The target is a bacterial HMA domain-containing protein: MKSIVLALATALTATAAWAGEQTVIVEVTGLTCPSCPYIAADAIKSLETVQILEVDYDAAAQLARYTVTYDDDVTSAAAVATASDGFGYPGRIVGDDGS

The starting binder is a nanobody: EVQLVESGGGLVQAGGSLRLFCAASGFASGDYLTAWLRQAPGKRREWVALIFKSGDTEYADSVKDRFTISRDNAKNTVSLQMNSLKPEDTAIYFCARLTLTDPTLWGQGTQVTVSS

Folding the sequences together gives this model.
Amino acid sequence: MKSIVLALATALTATAAWAGEQTVIVEVTGLTCPSCPYIAADAIKSLETVQILEVDYDAAAQLARYTVTYDDDVTSAAAVATASDGFGYPGRIVGDDGS
Amino acid sequence: EVQLVESGGGLVQAGGSLRLFCAASGFASGDYLTAWLRQAPGKRREWVALIFKSGDTEYADSVKDRFTISRDNAKNTVSLQMNSLKPEDTAIYFCARLTLTDPTLWGQGTQVTVSS
């Protein structure tokens, strides 16, 4: 009895499920006040599909790094990075790990 | 599940006073602040006053010395005392609970109208 090798390319099932979701780290500066990281976080979260997974806030350095997920069919890394600019909290993507 | 309900809005003449209330129901986790924001017609929403869980407060310059935010932990309410009201204070006032990661919780808003 010979084993039949069904090398089905069962691959690629996960691609469509998470292909639109991206994760980036946004570094936001200018956080000079106790409420500043909360206001910046709210601005970032106001974008459609955007969620913050974690925050590393450094009060002494007046900056925070937000780990952010978003659907790249709906918004973009650039929109996420600049969401808080209007409040005086400039943002940038750190360690550009692709979008 | 936390829900926020605003009350106390209405029509008031310029120079008058009004007190808004934000009642929270349900469970609140983690560190947060409670903020009052407002949105006038055709303008973007702006924060007005906020209070941390610790009790520390912050105010926008436009309302400093006229508005006072306070909290009653026993009733789980935050209030905004608004004095010396001006027509420019006319807006829908929202309370919100802000955290660093979780979605912001918003109330439905209460209208404040200041007539001359």

The site includes the target's helical residues Ser35, Pro37, Tyr38, Ile39, Asp42 and Lys45, loop residue Pro34, and a strand from Ile52 to Val55. Numbering is sequential along each chain, rather than by antibody convention. All structures and effects come from comparing computed models, not from measurement.

The first round is L98G, in the binder's CDR3, where Leu98 rests against target Tyr38 and Asp42. Should this variant be considered a downgrade from the starting design?

Prediction: Yes, a large downgrade. No reliable pose emerges. Glycine probably leaves a gap beside Tyr38 and loosens the loop.

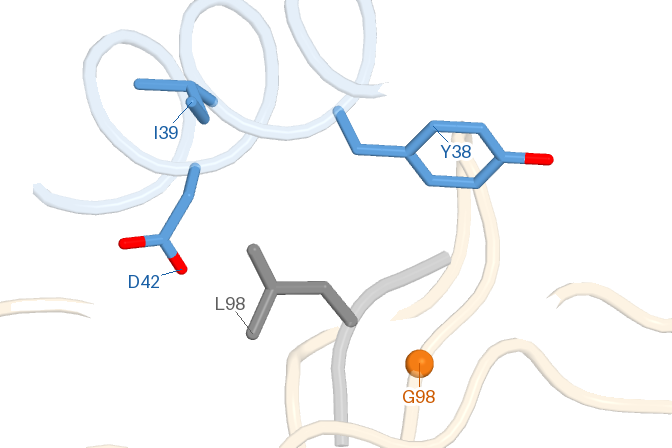
L98G near target Tyr38, Ile39 and Asp42, with the old side chain gray, the new residue orange and the target blue. Dashes in these pictures mark polar contacts in a single prediction; the text follows the consensus of the predictions, so the two can differ.

In CDR3, Leu100 contacts target Pro37, Tyr38 and Val55, while Pro103 grazes target Lys45. What does L100F with P103V do to affinity?

Prediction: Lowers it. Both new residues keep the same partners, so the contacts do not explain the loss, and neither replacement can be singled out.

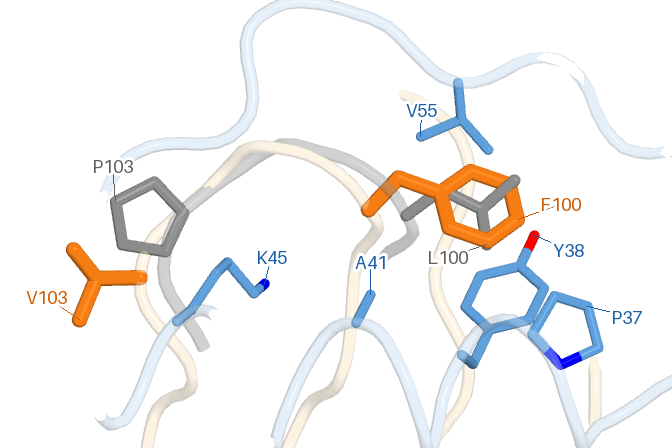
L100F and P103V with target Pro37, Tyr38, Lys45 and Val55.

Leu50, in CDR2, touches target Ser35. How would you describe the impact of L50F on binding?

Prediction: Positive, most likely. Phe50 keeps Ser35 and also reaches target Ile39, probably burying more hydrophobic surface, and binder Glu58 settles against Ser35. This becomes the running best.

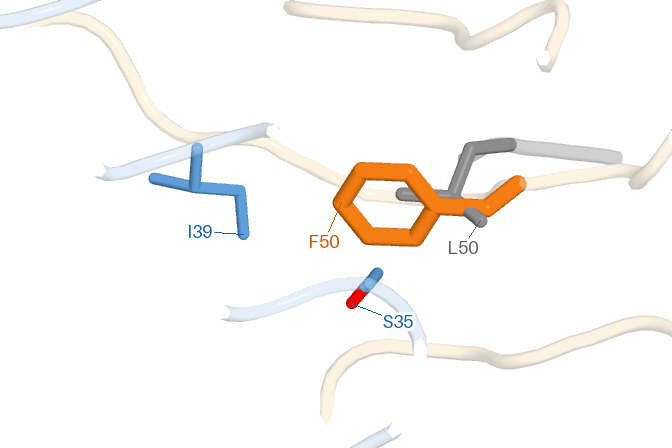
L50F beside target Ser35 and Ile39.

Thr101, in CDR3, lies against target Ile52. If the binder carried T101W, would binding get stronger?

Prediction: No, it would weaken instead. Trp101 spreads along the target strand from Ile52 to Val55, yet the wider contact does not pay. Accommodating the bulky ring may strain the loop.

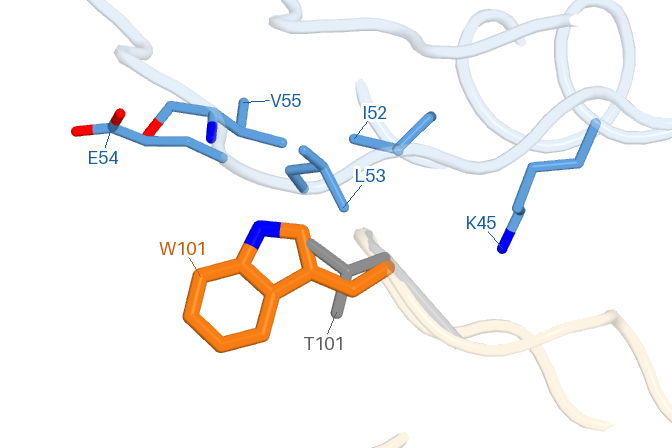
T101W with target Ile52, Leu53, Glu54 and Val55.

Leu33, in CDR1, meets target Ser35 and Tyr38. Is the L33I variant a stronger binder?

Prediction: No, it binds about as well. Ile33 keeps both partners, although binder Phe52 loses Tyr38. The two similar side chains appear interchangeable here, and the running best keeps leucine.

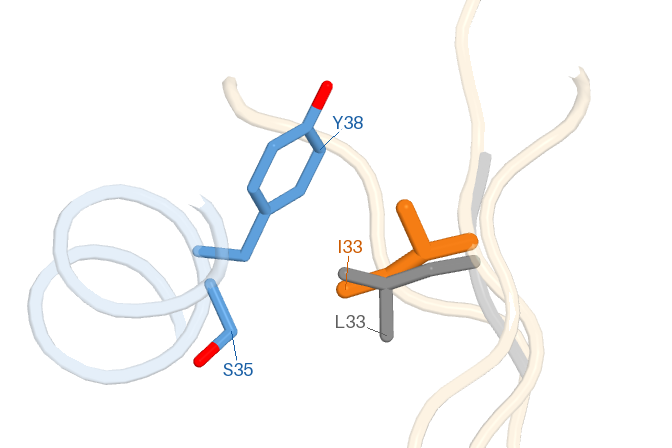
L33I beside target Ser35 and Tyr38.

Binder Leu100 sits against target Pro37, Tyr38 and Val55, and its neighbour Thr101 against target Ile52. Say whether L100Q with T101W raises binding.

Prediction: It doesn't; it lowers it sharply, leaving no dependable pose. T101W alone costs less, which suggests that polar glutamine suits this hydrophobic patch poorly.

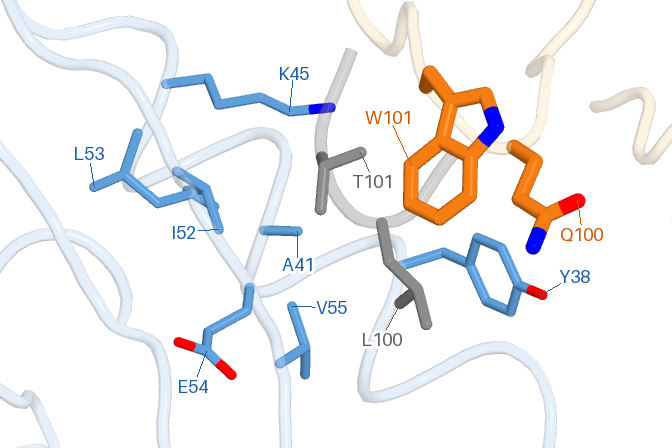
L100Q and T101W laid onto the earlier pose, near target Tyr38, Ile52 and Val55.

The next round pairs T99N with L100A. Binder Thr99 hydrogen-bonds through its backbone to target Lys45, and Leu100 covers the same patch as before. Should this variant be considered a downgrade from the running best?

Prediction: Yes, a severe downgrade. The binder cannot be placed with confidence. Alanine is probably too short to cover the patch, though asparagine may share the blame.

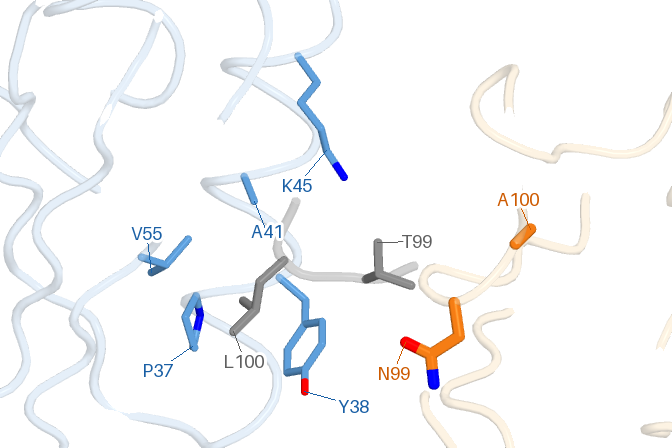
T99N and L100A laid onto the earlier pose, near target Pro37, Tyr38, Lys45 and Val55.

Glu58, in CDR2, touches target Pro34 and hydrogen-bonds to both the backbone and side chain of target Ser35. Binder Pro103 only brushes target Lys45. What does E58T with P103E do to affinity?

Prediction: Lowers it greatly. Thr58 hardly reaches Ser35, Glu103 stays marginal, and binder Leu98 loses target Asp42. The missing hydrogen bonds are the likeliest cause, though the replacements are not tested separately.

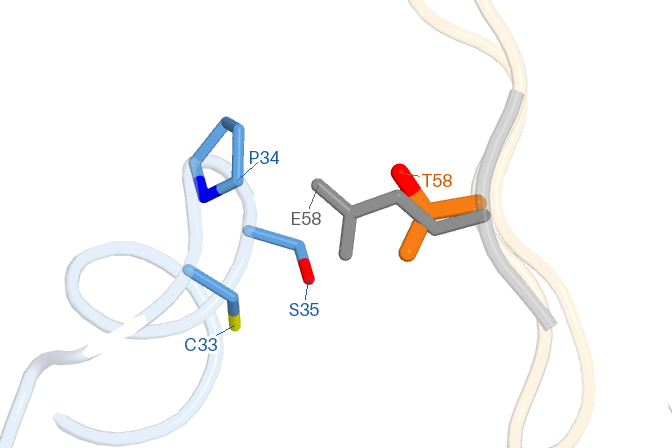
E58T beside target Cys33, Pro34 and Ser35.

Starting again from binder Glu58 on target Ser35 and binder Pro103 at the fringe, how would you describe the impact of E58D with P103L?

Prediction: Strongly negative, most likely. Asp58 bonds to the Ser35 side chain but misses its backbone, and Leu103 remains peripheral. Target Asp42 trades binder Leu98 for framework Trp47. Since aspartate keeps the charge, glutamate's reach may be what matters, although both rounds also remove a proline that could shape CDR3.

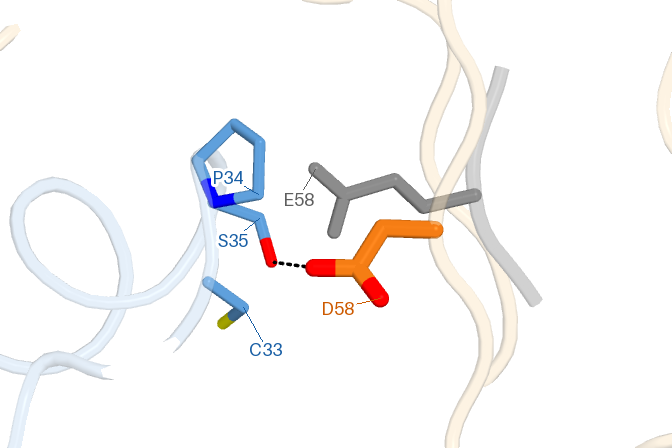
E58D beside target Cys33, Pro34 and Ser35.

Binder Leu98 and Leu100 both lean on target Tyr38, with the former also meeting target Asp42 and the latter Pro37 and Val55. If the binder carried L98F and L100K, would binding get stronger?

Prediction: No, it would weaken greatly, with no trustworthy pose. Lysine would bring a charge onto hydrophobic surface and phenylalanine may crowd the helix; either could be responsible.

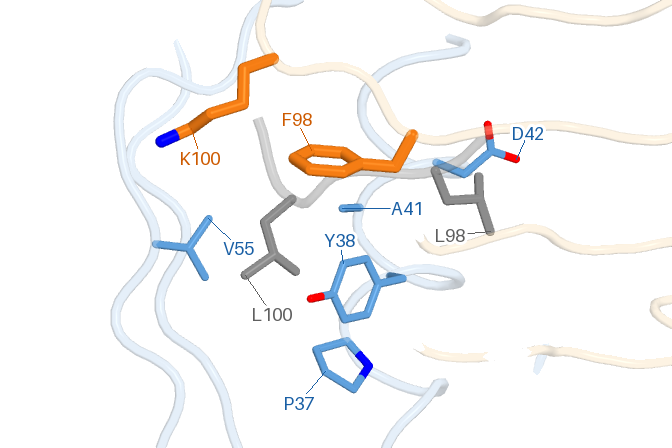
L98F and L100K laid onto the earlier pose, near target Pro37, Tyr38, Asp42 and Val55.

Phe52, in CDR2, covers target Pro34, Ser35 and Tyr38. Is the F52H variant a stronger binder?

Prediction: No, it binds about as well. His52 holds Pro34 and Ser35 but loses Tyr38, suggesting that this particular contact matters little. The running best keeps phenylalanine.

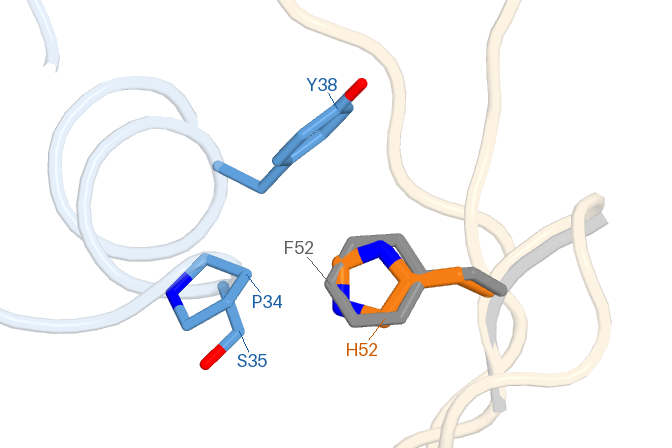
F52H with target Pro34, Ser35 and Tyr38.

Binder Leu98 contacts target Tyr38 and Asp42, and the backbone of binder Thr99 bonds to target Lys45. Say whether L98V with T99W raises binding.

Prediction: It does. Val98 touches only Tyr38, Trp99 keeps the backbone bond, and binder Trp47 gains Asp42. The smaller valine may let the helix settle against the framework, but the credit cannot be divided. Both replacements join L50F in the running best.

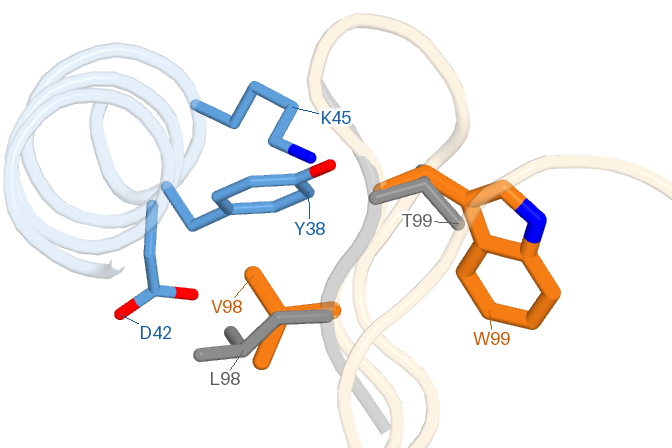
L98V and T99W with target Tyr38, Asp42 and Lys45.

W99Y replaces the binder's new tryptophan, whose backbone bonds to target Lys45. Should this variant be considered a downgrade from the running best?

Prediction: Yes, a large downgrade. Tyr99 makes the same bond, so the contacts offer no explanation. Tryptophan may support the loop's shape, at least when next to Val98.

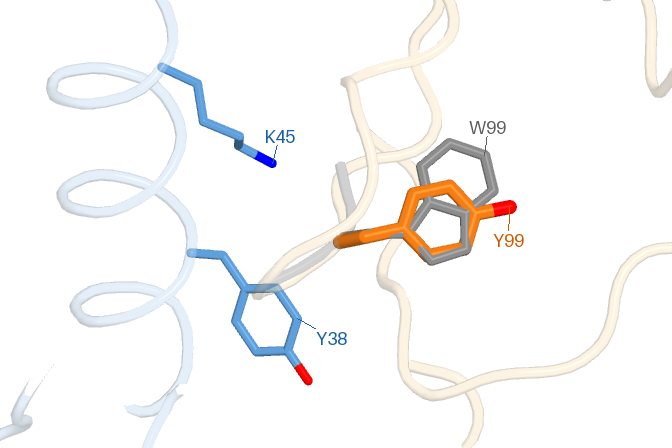
W99Y near target Tyr38 and Lys45.

In CDR3, Val98 touches target Tyr38, and the backbone of Asp102 bonds to target Lys45. What does V98F with D102W do to affinity?

Prediction: Lowers it steeply. Phe98 shifts to target Asp42, which binder Trp47 loses. Trp102 keeps its bond, but binder Glu58 lets go of the target's Ser35 backbone. Added bulk at either position may push the binder out of register.

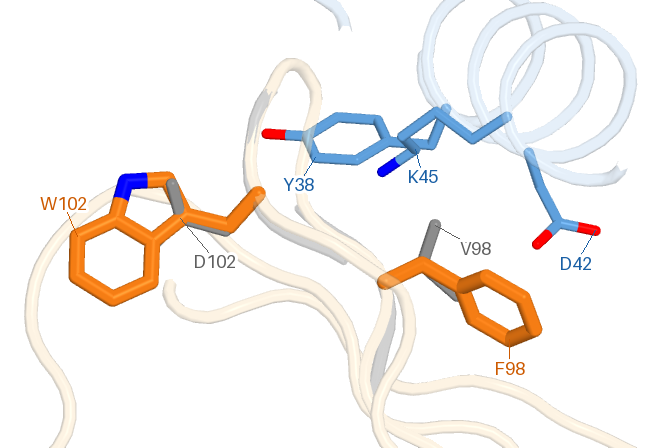
V98F and D102W with target Tyr38, Asp42 and Lys45.

Binder Leu100 still rests on target Pro37, Tyr38 and Val55. How would you describe the impact of L100V alone?

Prediction: Negative, most likely. Val100 keeps Tyr38 and Val55 and adds target Ala41, Tyr66 and a backbone bond to Lys45, but loses Pro37. Leucine's longer reach seems to fit better, despite having fewer partners.

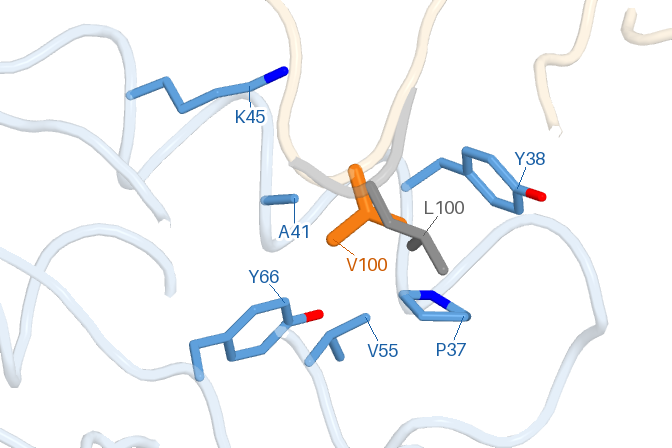
L100V among target Pro37, Tyr38, Ala41, Lys45, Val55 and Tyr66.

Asp31, in CDR1, skims target Tyr38, while binder Trp99 makes its backbone bond to target Lys45. If the binder carried D31Y and W99L, would binding get stronger?

Prediction: No, it would become much weaker, and the pose is uncertain. Losing tryptophan is a plausible cause, given W99Y, but Tyr31 may contribute.

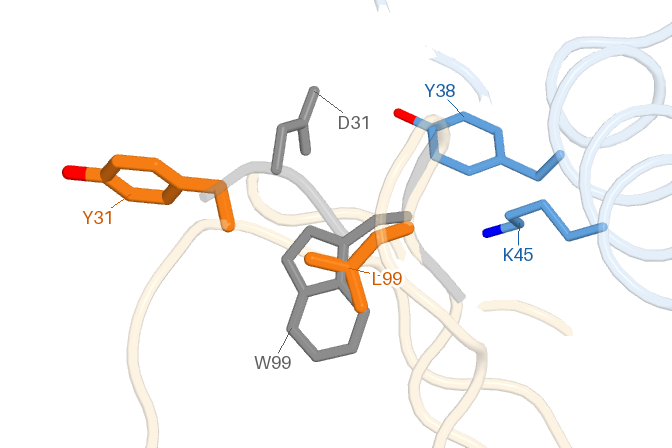
D31Y and W99L near target Tyr38 and Lys45.

Binder Phe52 now touches target Pro34 and Ser35, and binder Leu100 holds its usual patch. Is the variant with F52Y and L100F a stronger binder?

Prediction: No, it's a far weaker binder. Tyr52 touches Pro34 and bonds to the Ser35 backbone, while Phe100 keeps leucine's partners. The contacts leave the loss unexplained, though both rounds containing L100F fare badly, hinting that the ring fits poorly.

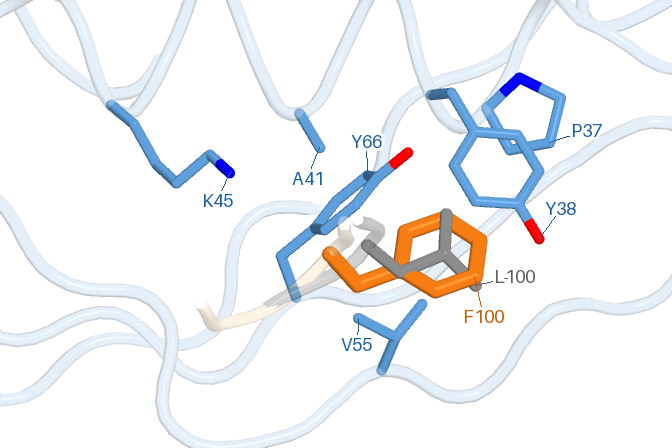
L100F among target Pro37, Tyr38, Ala41 and Val55.

Binder Phe52 and Glu58 both meet target Pro34 and Ser35, with the glutamate supplying hydrogen bonds. Say whether F52L with E58R raises binding.

Prediction: It doesn't; it lowers it drastically, and no convincing pose remains. Arginine's side chain cannot accept hydrogen bonds as glutamate's does, which may explain the loss, though removing the ring at 52 could also matter.

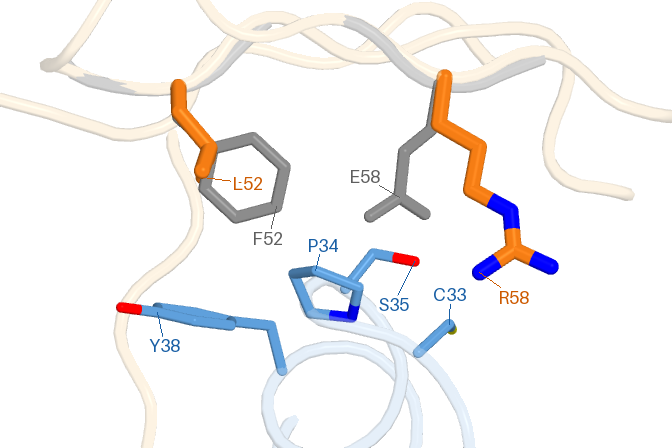
F52L and E58R laid onto the earlier pose, near target Pro34, Ser35 and Tyr38.

The best design overall carries L50F, L98V and T99W, and is predicted to bind far better than the start: EVQLVESGGGLVQAGGSLRLFCAASGFASGDYLTAWLRQAPGKRREWVAFIFKSGDTEYADSVKDRFTISRDNAKNTVSLQMNSLKPEDTAIYFCARVWLTDPTLWGQGTQVTVSS

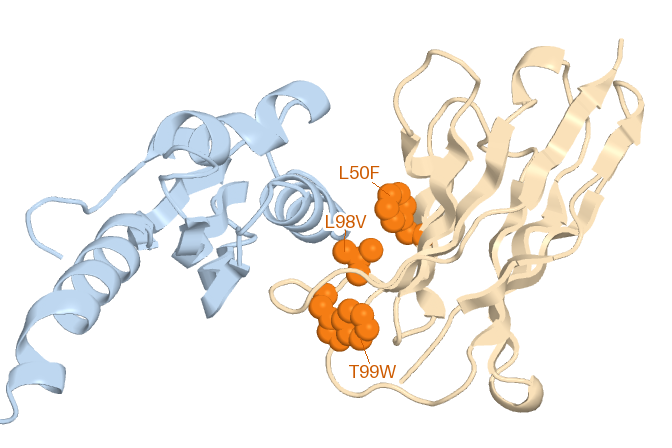
The final complex, with the target pale blue, the binder pale orange and the changed side chains as orange spheres.

What does this target want from a binder? Around target Ser35 and Ile39, the predictions favor phenylalanine at binder position 50 and a glutamate at 58 long enough to reach the serine's backbone, supported by framework Trp47. Binder position 33 accepts leucine or isoleucine, and 52 phenylalanine or histidine.

In CDR3, they favor compact Val98 paired with Trp99, and leucine at 100 on the target's Pro37, Tyr38 and Val55 patch. The backbones of binder residues 99 and 102 hold target Lys45, while binder Thr104 bonds to target Asp42.

The predictions argue against glycine at 98, tyrosine at 99, valine at 100 and tryptophan at 101. Less certainly, because the evidence comes from paired replacements, they discourage replacing Glu58, placing phenylalanine at 98, or making 100 tiny, polar, charged or aromatic.